# Tuning a minibinder against a Pseudomonas tyrosine recombinase domain

The target is a Tyr recombinase domain-containing protein from Pseudomonas, possibly just one domain of it. The binder is a 77-residue miniprotein.

Target sequence: MRGLVPRLIKLPDIPMDEQWYYFLSIAARSSIRDRLMLSLAYCGALRRAELVALRIEDLDLAHRLISVCAETTKGRRSRVVCYSPDIAPILGTHLHALRLAGWSKGALFRSESDRNRGSALTRWTWSKTVEKWATDSNLSCLSTHTFRHLRLTHLARAGWKLHELTAYAGHRDPKTTLIYVHLSGADLTAKMAHSVGTLDARLFGQLFKSE

Starting binder: GKQQLIDDVAIYLLAYEDDEDVDGVIRLAVNMMKQSNKQAAITGDEPLSIDELIALFKEYLGNVPGAEEKFREEEAQ

This is the structural model for those sequences.
């Protein structure tokens, strides 16, 4: 039995688990690009602007790390995040396709439209993709920041402390000016696997089952 | 309890750094507070005050003109 008194069930942009898994089944029909965007947005708890600004050279494939370069605006910080090993096959497929098209560096996510093919994807196009998913899955709460919110919530439930979440999220700690020292690459990857490795295997198993 | 609400609101504020709809952020935070305080009344836990919620908002989003008035308007509804 889940807890004697349930948590607030109305976290406004967090789907319930059954809704989330249903959504993943809908998203699994999407292009490799769109599924990868979903995966990285969630795993890295990325802001919309950070996701569309990712470059191929931001990836450390050997350690499954992403360098996220923040604009130097209020409360934002550069950081390193990681992605699940369950994403590695689809990322490899995507990078191979980019390489065949002549792109070995630069924008990780590019337009696939006839008019703008190869140009860096815009925040608008990503938002429209998410809106279509929200419609197709009947999840009015789903928006571009839902993946970031959901990841941070899942990490909190797995025992991450607020200051750890603040650092992972790329936000200045509001109670100190000191830079929280983020875990090293291997330590970050190990902590992530311990915290949500089983959850990730299930989620990405659903998203990528179409193999 | 009260600390769980504080953590949940903080996580929401971390995730919701969109400057396009601050009124929506305020409305949501107040609604979260109201729901949690309803439950606290049933369980005997300490509620979160509107002043504590405003202070938490300021910690993450800073001083936003008109925000305190908006928080109090939403509380009164």
């Amino acid at each position: 039995m889940r807890g004697l008194v349930p948590r607030l069930i109305k976290l406004p942009d967090i789907p319930m688990d059954e809704q989330w898994y249903y959504f993943l089944s809908i998203a699994a029909r999407s292009s490799i690009r769109d599924r990868l965007m979903l995966s990285l947005a969630y795993c890295g708890a990325l802001r919309r602007a950070e996701l569309v600004a990712l470059r191929i050279e931001d990836l450390d494939l050997a350690h499954r790390l992403i360098s996220v370069c923040a604009e130097t605006t209020k409360g934002r910080r550069s950081r390193v995040v990681c992605y699940s090993p369950d994403i590695a096959p689809i990322l490899g497929t995507h990078l191979h396709a980019l390489r065949l098209a002549g792109w070995s560096k630069g924008a990780l996510f590019r337009s696939e439209s006839d008019r703008n093919r190869g140009s860096a994807l815009t925040r608008w196009t990503w938002s429209k993709t998410v809106e279509k998913w929200a419609t197709d899955s009947n999840l009015s709460c789903l928006s571009t920041h839902t993946f970031r919110h959901l990841r941070l919530t899942h990490l909190a439930r797995a025992g991450w402390k607020l200051h750890e979440l603040t650092a992972y999220a790329g936000h200045r700690d509001p109670k100190t000016t000191l830079i929280y020292v983020h875990l090293s690459g291997a330590d970050l990857t190990a902590k992530m696997a311990h915290s949500v490795g089983t959850l990730d295997a299930r989620l990405f198993g659903q998203l990528f089952k179409s193999e | 309890g009260k600390q769980q609400l504080i953590d949940d609101v903080a996580i929401y504020l971390l995730a919701y750094e969109d400057d396009e709809d601050v009124d929506g952020v305020i409305r949501l935070a107040v609604n979260m507070m109201k729901q949690s305080n309803k439950q606290a009344a049933i369980t005997g836990d300490e509620p979160l005050s509107i002043d504590e919620l405003i202070a938490l908002f300021k910690e993450y989003l800073g001083n936003v003109p008109g925000a305190e008035e908006k928080f109090r308007e939403e509380e009164a509804q």

The site centres on target helices that expose hydrophobic Leu152, Leu162 and Leu165 alongside His145, Arg148 and His149. The target's surrounding loops supply Ile9, Leu11 and Pro12 near the N-terminus, the basic Arg47, Arg48 and Arg76, and a stretch from His171 to Lys175. The binder lays its first helix against the helical centre, while its other helices and the loop after helix 1 reach toward the edges.

All structures and effects described here come from computational predictions evaluated at the interface, not from measurements.

## S36Y

Replacing Ser36 in the binder's second helix with tyrosine leaves the modelled interaction about the same. Neither side chain makes steady contact with the target, so the ring apparently has little to act on. The starting design remains the current lead.

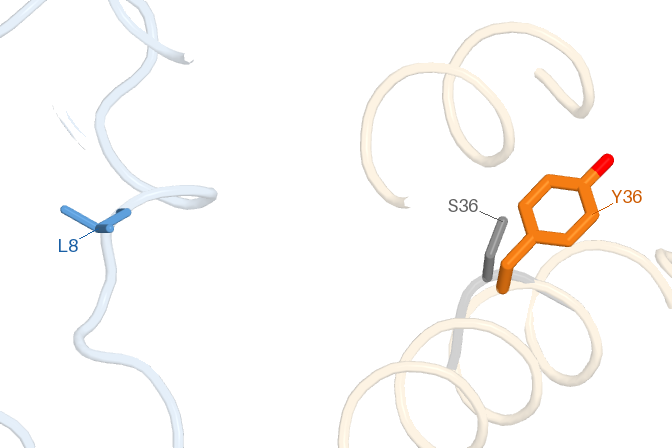
S36Y beside target Leu8, with the old side chain in gray, the new one in orange and the target in blue. The close-ups each come from a single predicted structure, whose polar contacts are dashed; the text follows the consensus of the predictions, so the two can differ.

## Y16M

Methionine in place of helix 1's Tyr16 makes no appreciable difference to predicted binding. The tyrosine only grazes target His145, and methionine finds no consistent partner, so there seems little to lose. The mutation is not kept.

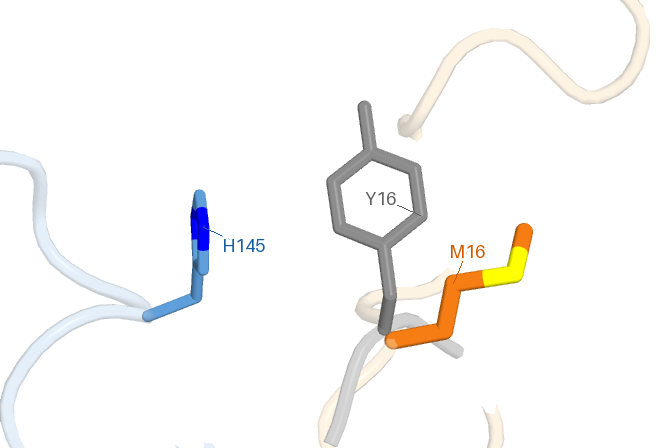
Y16M next to target His145.

## Y60R

The modelled interaction gets weaker when Tyr60, in helix 3, becomes arginine. Tyrosine rests against target Pro174, whereas arginine leans on target Leu162 and forms a salt bridge with Asp173. The binder's Glu59 also loses its contact with that proline. Aromatic rings stack well on proline, and the new charge pair may not make up for the lost packing. Tyr60 stays.

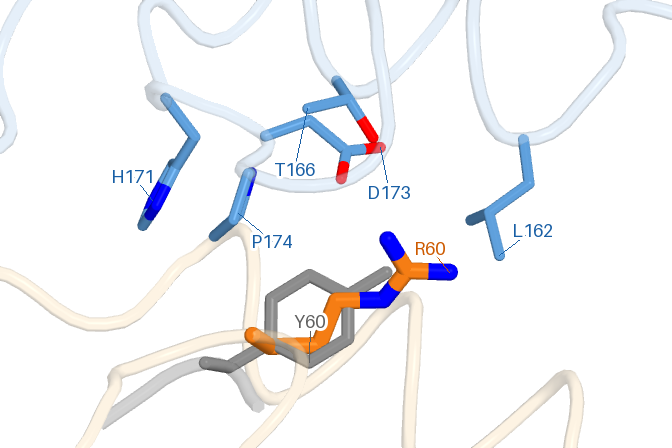
Y60R among target Leu162, His171, Asp173 and Pro174.

## A15Y

Changing Ala15 in helix 1 to tyrosine makes the modelled interaction much weaker. Alanine's methyl group sits against target His149, and the likeliest explanation is that a large ring cannot fit there. The variant cannot be placed reliably on the target, so its contacts are unknown, and it is dropped.

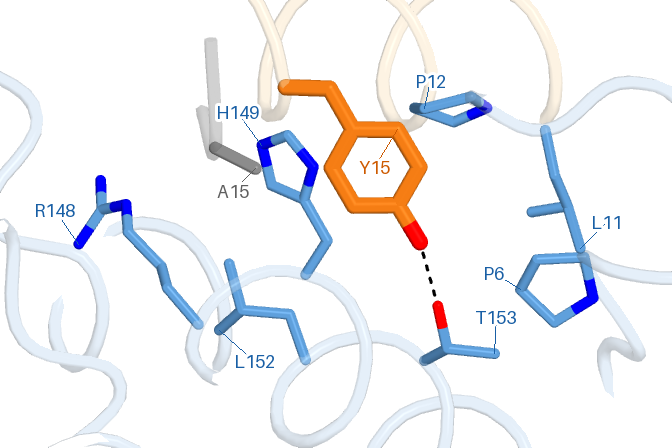
A15Y with target residues including Arg148, His149, Leu152 and Thr153.

## E17Y

With tyrosine replacing Glu17, in the loop after helix 1, the modelled interaction weakens. Glutamate lies against target Arg47, while tyrosine meets target His171 and the binder shifts. Binder Tyr16 gains contact with target Pro12 and His149, and binder Tyr60 with Leu162, but Glu59 and Tyr60 both leave target Pro174. Removing an acid from a basic neighbourhood plausibly outweighs the gains, and the current lead stands.

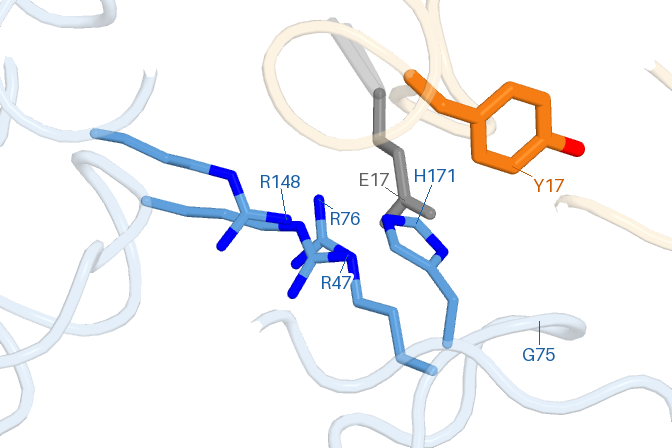
E17Y near target Arg47, Arg76 and His171.

## E17A

Alanine at the same position also gives a weaker modelled interaction. It only brushes target Arg47 and His171, and the binder again shifts. Since large and small neutral replacements both fall short, glutamate's charge probably matters. Glu17 is retained.

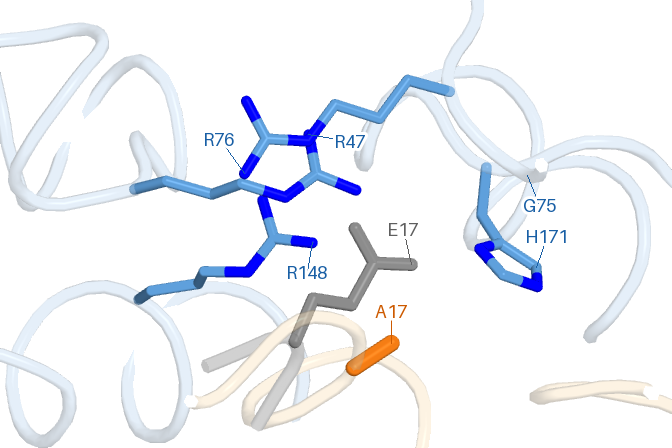
E17A near target Arg47, Arg76 and His171.

## M32V

Swapping helix 2's Met32 for valine leaves predicted binding essentially level. Methionine skims target Leu11, while valine nestles against both Ile9 and Leu11. The binder shifts, and its Tyr12 also reaches target Leu11. These contacts do not explain why no benefit follows, and the mutation is not carried forward.

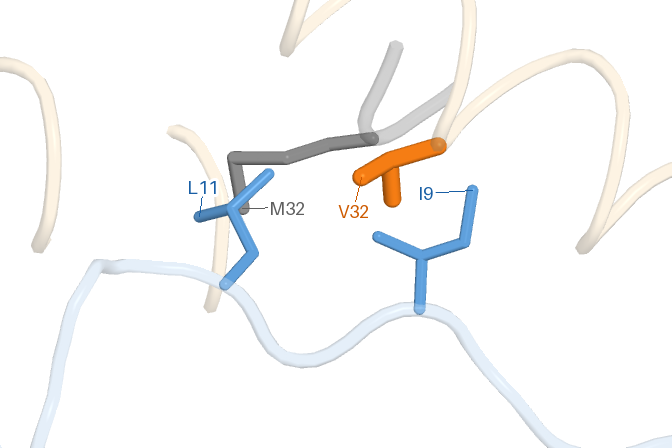
M32V beside target Ile9 and Leu11.

## Y60A

Cutting Tyr60 back to alanine weakens the modelled interaction sharply. Binder positions 59 and 60 both lose target Pro174, and the binder moves. Ala60 makes a backbone hydrogen bond to target His171 and binder Ile11 reaches target Ala156, evidently too little to compensate. Together with Y60R, this suggests that bulk helps here and that an aromatic ring supplies it best. The current lead keeps its tyrosine.

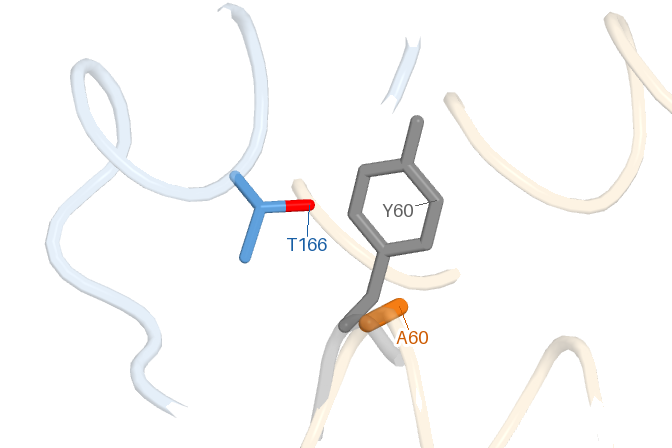
Y60A near target Thr166, with the old binder superimposed on the new pose.

## A10W

Tryptophan in place of helix 1's Ala10 makes the modelled interaction weaker. It preserves alanine's contact with target Leu162 and adds a hydrogen bond to Thr166. However, binder Glu59 and Tyr60 lose target Pro174, with Tyr60 now against His171. The large ring may disturb how helix 3 sits, so that a local gain costs more elsewhere. Ala10 stays.

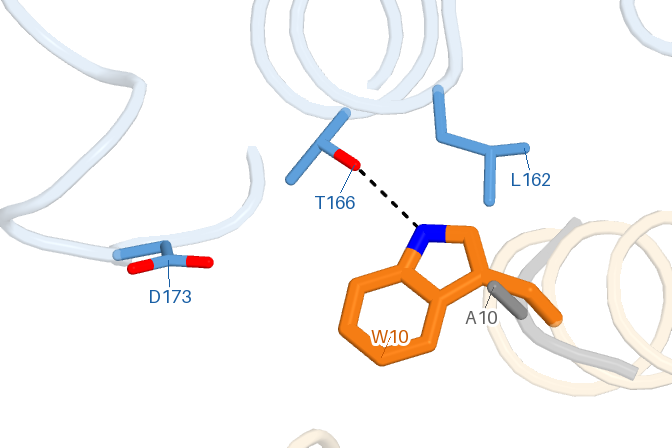
A10W with target Leu162, Thr166 and Asp173.

## I11D

The modelled interaction becomes far weaker when Ile11 in helix 1 turns into aspartate. Isoleucine fits against target Leu152 and Leu165, a greasy surface that offers a carboxylate nothing in return for shedding its water. That is the probable cause, although the variant yields no trustworthy binding arrangement to inspect. The starting design is still the current lead.

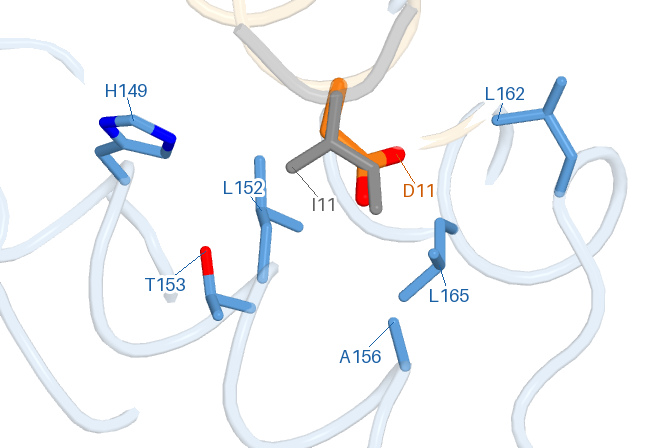
I11D laid onto the earlier design's pose, with target residues including Leu152, Leu162 and Leu165.

## L28N

Replacing Leu28 in helix 2 with asparagine makes the modelled interaction much stronger. Both side chains touch target Pro12, so the contact at this position does not explain the result. The gains appear nearby: binder Asp8 now meets target Leu11, and binder Tyr12 and Met32 close in on Pro12. The less bulky asparagine may let both helices settle against the target's N-terminal loop. This variant becomes the current lead.

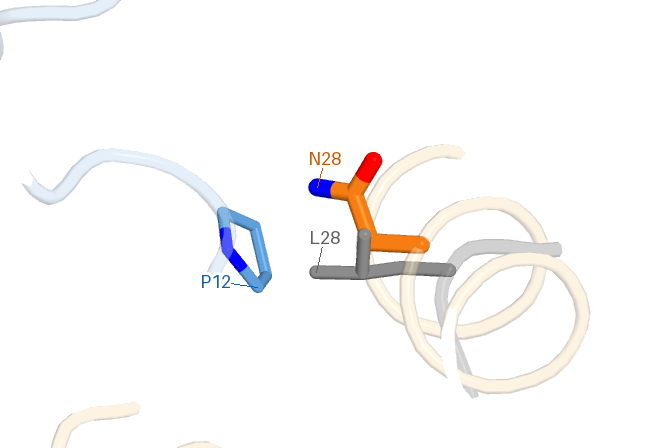
L28N beside target Pro12.

## E59V

On the L28N background, valine at helix 3's Glu59 weakens the modelled interaction. Glutamate lies at the fringe of target Arg172, Pro174 and Lys175, whereas valine just grazes His171. Binder Gln4 gains target Arg7, but binder Met32 loses target Ile9. Even loosely placed, an acid may benefit from the positive charges nearby. The mutation is dropped.

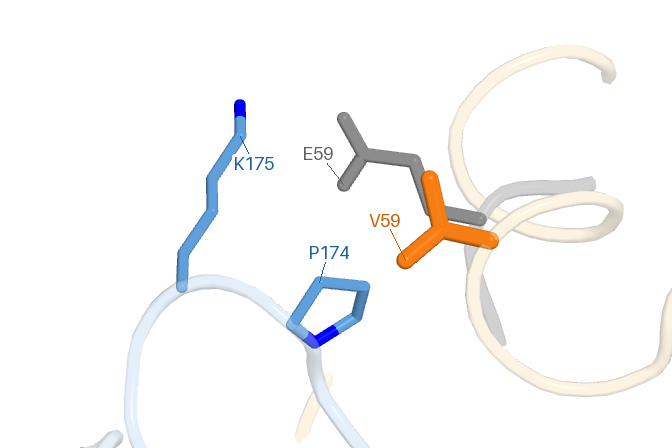
E59V near target Pro174 and Lys175.

## L14F

Enlarging Leu14 in helix 1 to phenylalanine lowers the predicted binding strength. Leucine contacts target Leu165, Thr166 and His171 and makes a backbone hydrogen bond to Arg148. Phenylalanine keeps all of these and adds target Leu152, Leu162 and Ala169. Binder Ala15 also gains a backbone hydrogen bond to Arg148, and binder Gln35 reaches target Ile9.

The contacts alone do not account for the decline, though the rigid ring may crowd the site. Leu14 is retained.

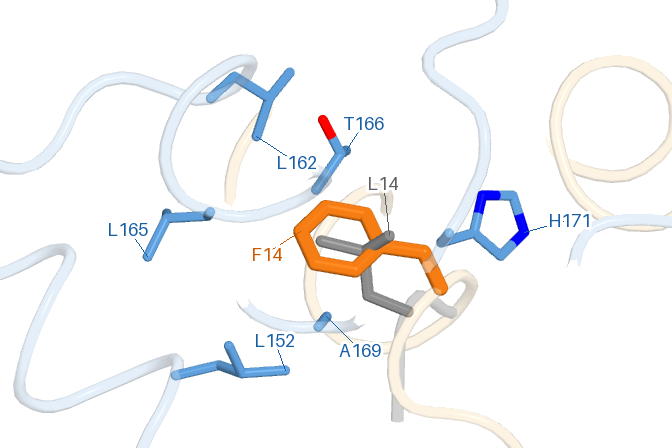
L14F among target Leu152, Leu162, Leu165, Thr166, Ala169 and His171.

## D19S

When Asp19 in the binder's loop becomes serine, the modelled interaction gets stronger. Aspartate forms a salt bridge with target Arg48, while serine only brushes His145. Other polar links go too: binder Glu17 to the target's Arg48 backbone, binder Asp18 to target Arg76, and binder Glu20 to target His145.

In exchange, binder Leu14 reaches target Leu152 and Ala169, and binder Ala15 makes a backbone hydrogen bond to target Arg148. Releasing the loop may let helix 1 seat more snugly, which could be worth more than exposed charge pairs. D19S joins L28N in the current lead.

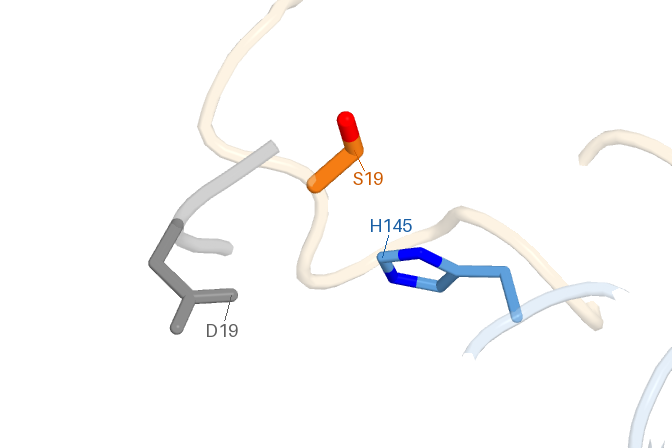
D19S near target His145, with the old binder superimposed on the new pose.

## E20D

Shortening the loop's Glu20 to aspartate leaves the modelled interaction much as it was. A glancing contact with target Arg48 becomes a salt bridge, and binder Gln39 meets target Leu8. Pairing with Arg48 again appears to be worth little, perhaps because water competes for both charges. The current lead is unchanged.

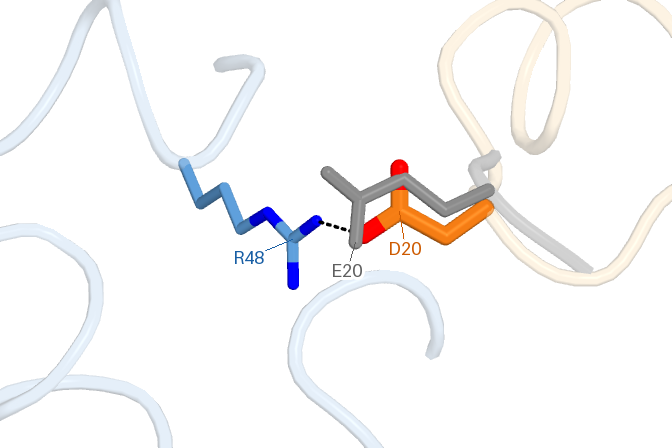
E20D beside target Arg48.

## D7P

Predicted binding holds steady with proline replacing Asp7 in helix 1. Aspartate makes only marginal contact with target Leu162, and proline has no regular partner. Elsewhere, binder Glu20 gains a salt bridge to target Arg48. Proline often disrupts helices, but no net cost shows at this interface. The mutation is not kept.

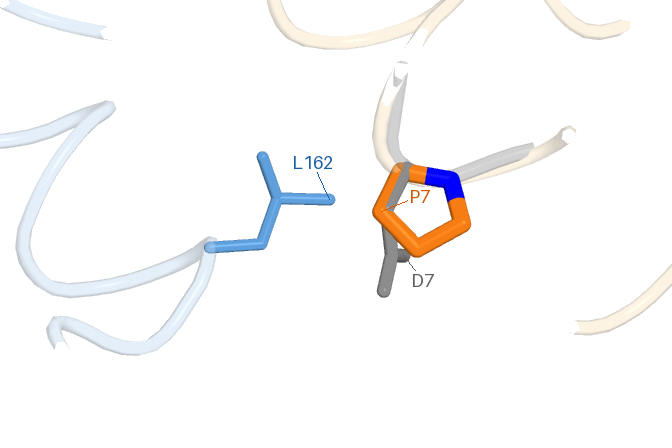
D7P near target Leu162.

## The design with D19S and L28N

The best design of the series carries D19S and L28N. Its modelled interaction is much stronger than the starting binder's, and its interface is predicted with confidence.

Final binder: GKQQLIDDVAIYLLAYEDSEDVDGVIRNAVNMMKQSNKQAAITGDEPLSIDELIALFKEYLGNVPGAEEKFREEEAQ

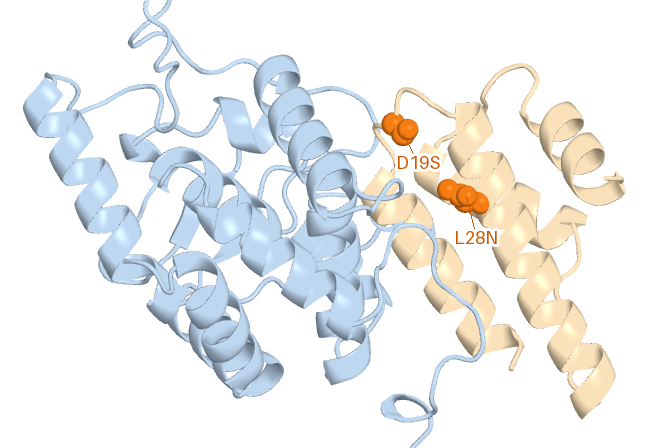
The whole final complex, with the target in pale blue, the binder in pale orange and the D19S and L28N side chains as orange spheres.

## What this target wants from a binder

The predictions favor a closely fitted first helix. Binder Ile11 and Leu14 supply aliphatic side chains for the target's Leu152 and Leu165 patch, while the small Ala10 and Ala15 sit against target Leu162 and His149. The binder's backbone at positions 14 and 15 hydrogen-bonds to target Arg148.

Around that core, they favor glutamate at binder position 17, which ends up paired with target Arg47 and Arg76, and at 59, paired with target Lys175. Tyrosine is the best residue tried at 60, although its contact in the final model is a backbone hydrogen bond to target His171. Asparagine is preferred to leucine at 28, beside target Pro12, and serine to aspartate at 19. Both apparently help other residues fit.

The models argue against a negative charge at binder position 11, aromatic bulk at 10, 14 or 15, and removing the acids at 17 and 59 or the ring at 60. The mutations tried at 7, 16, 20, 32 and 36 make little difference. Extra contacts and salt bridges do not reliably strengthen predicted binding here, so each is best judged by how the rest of the interface settles around it.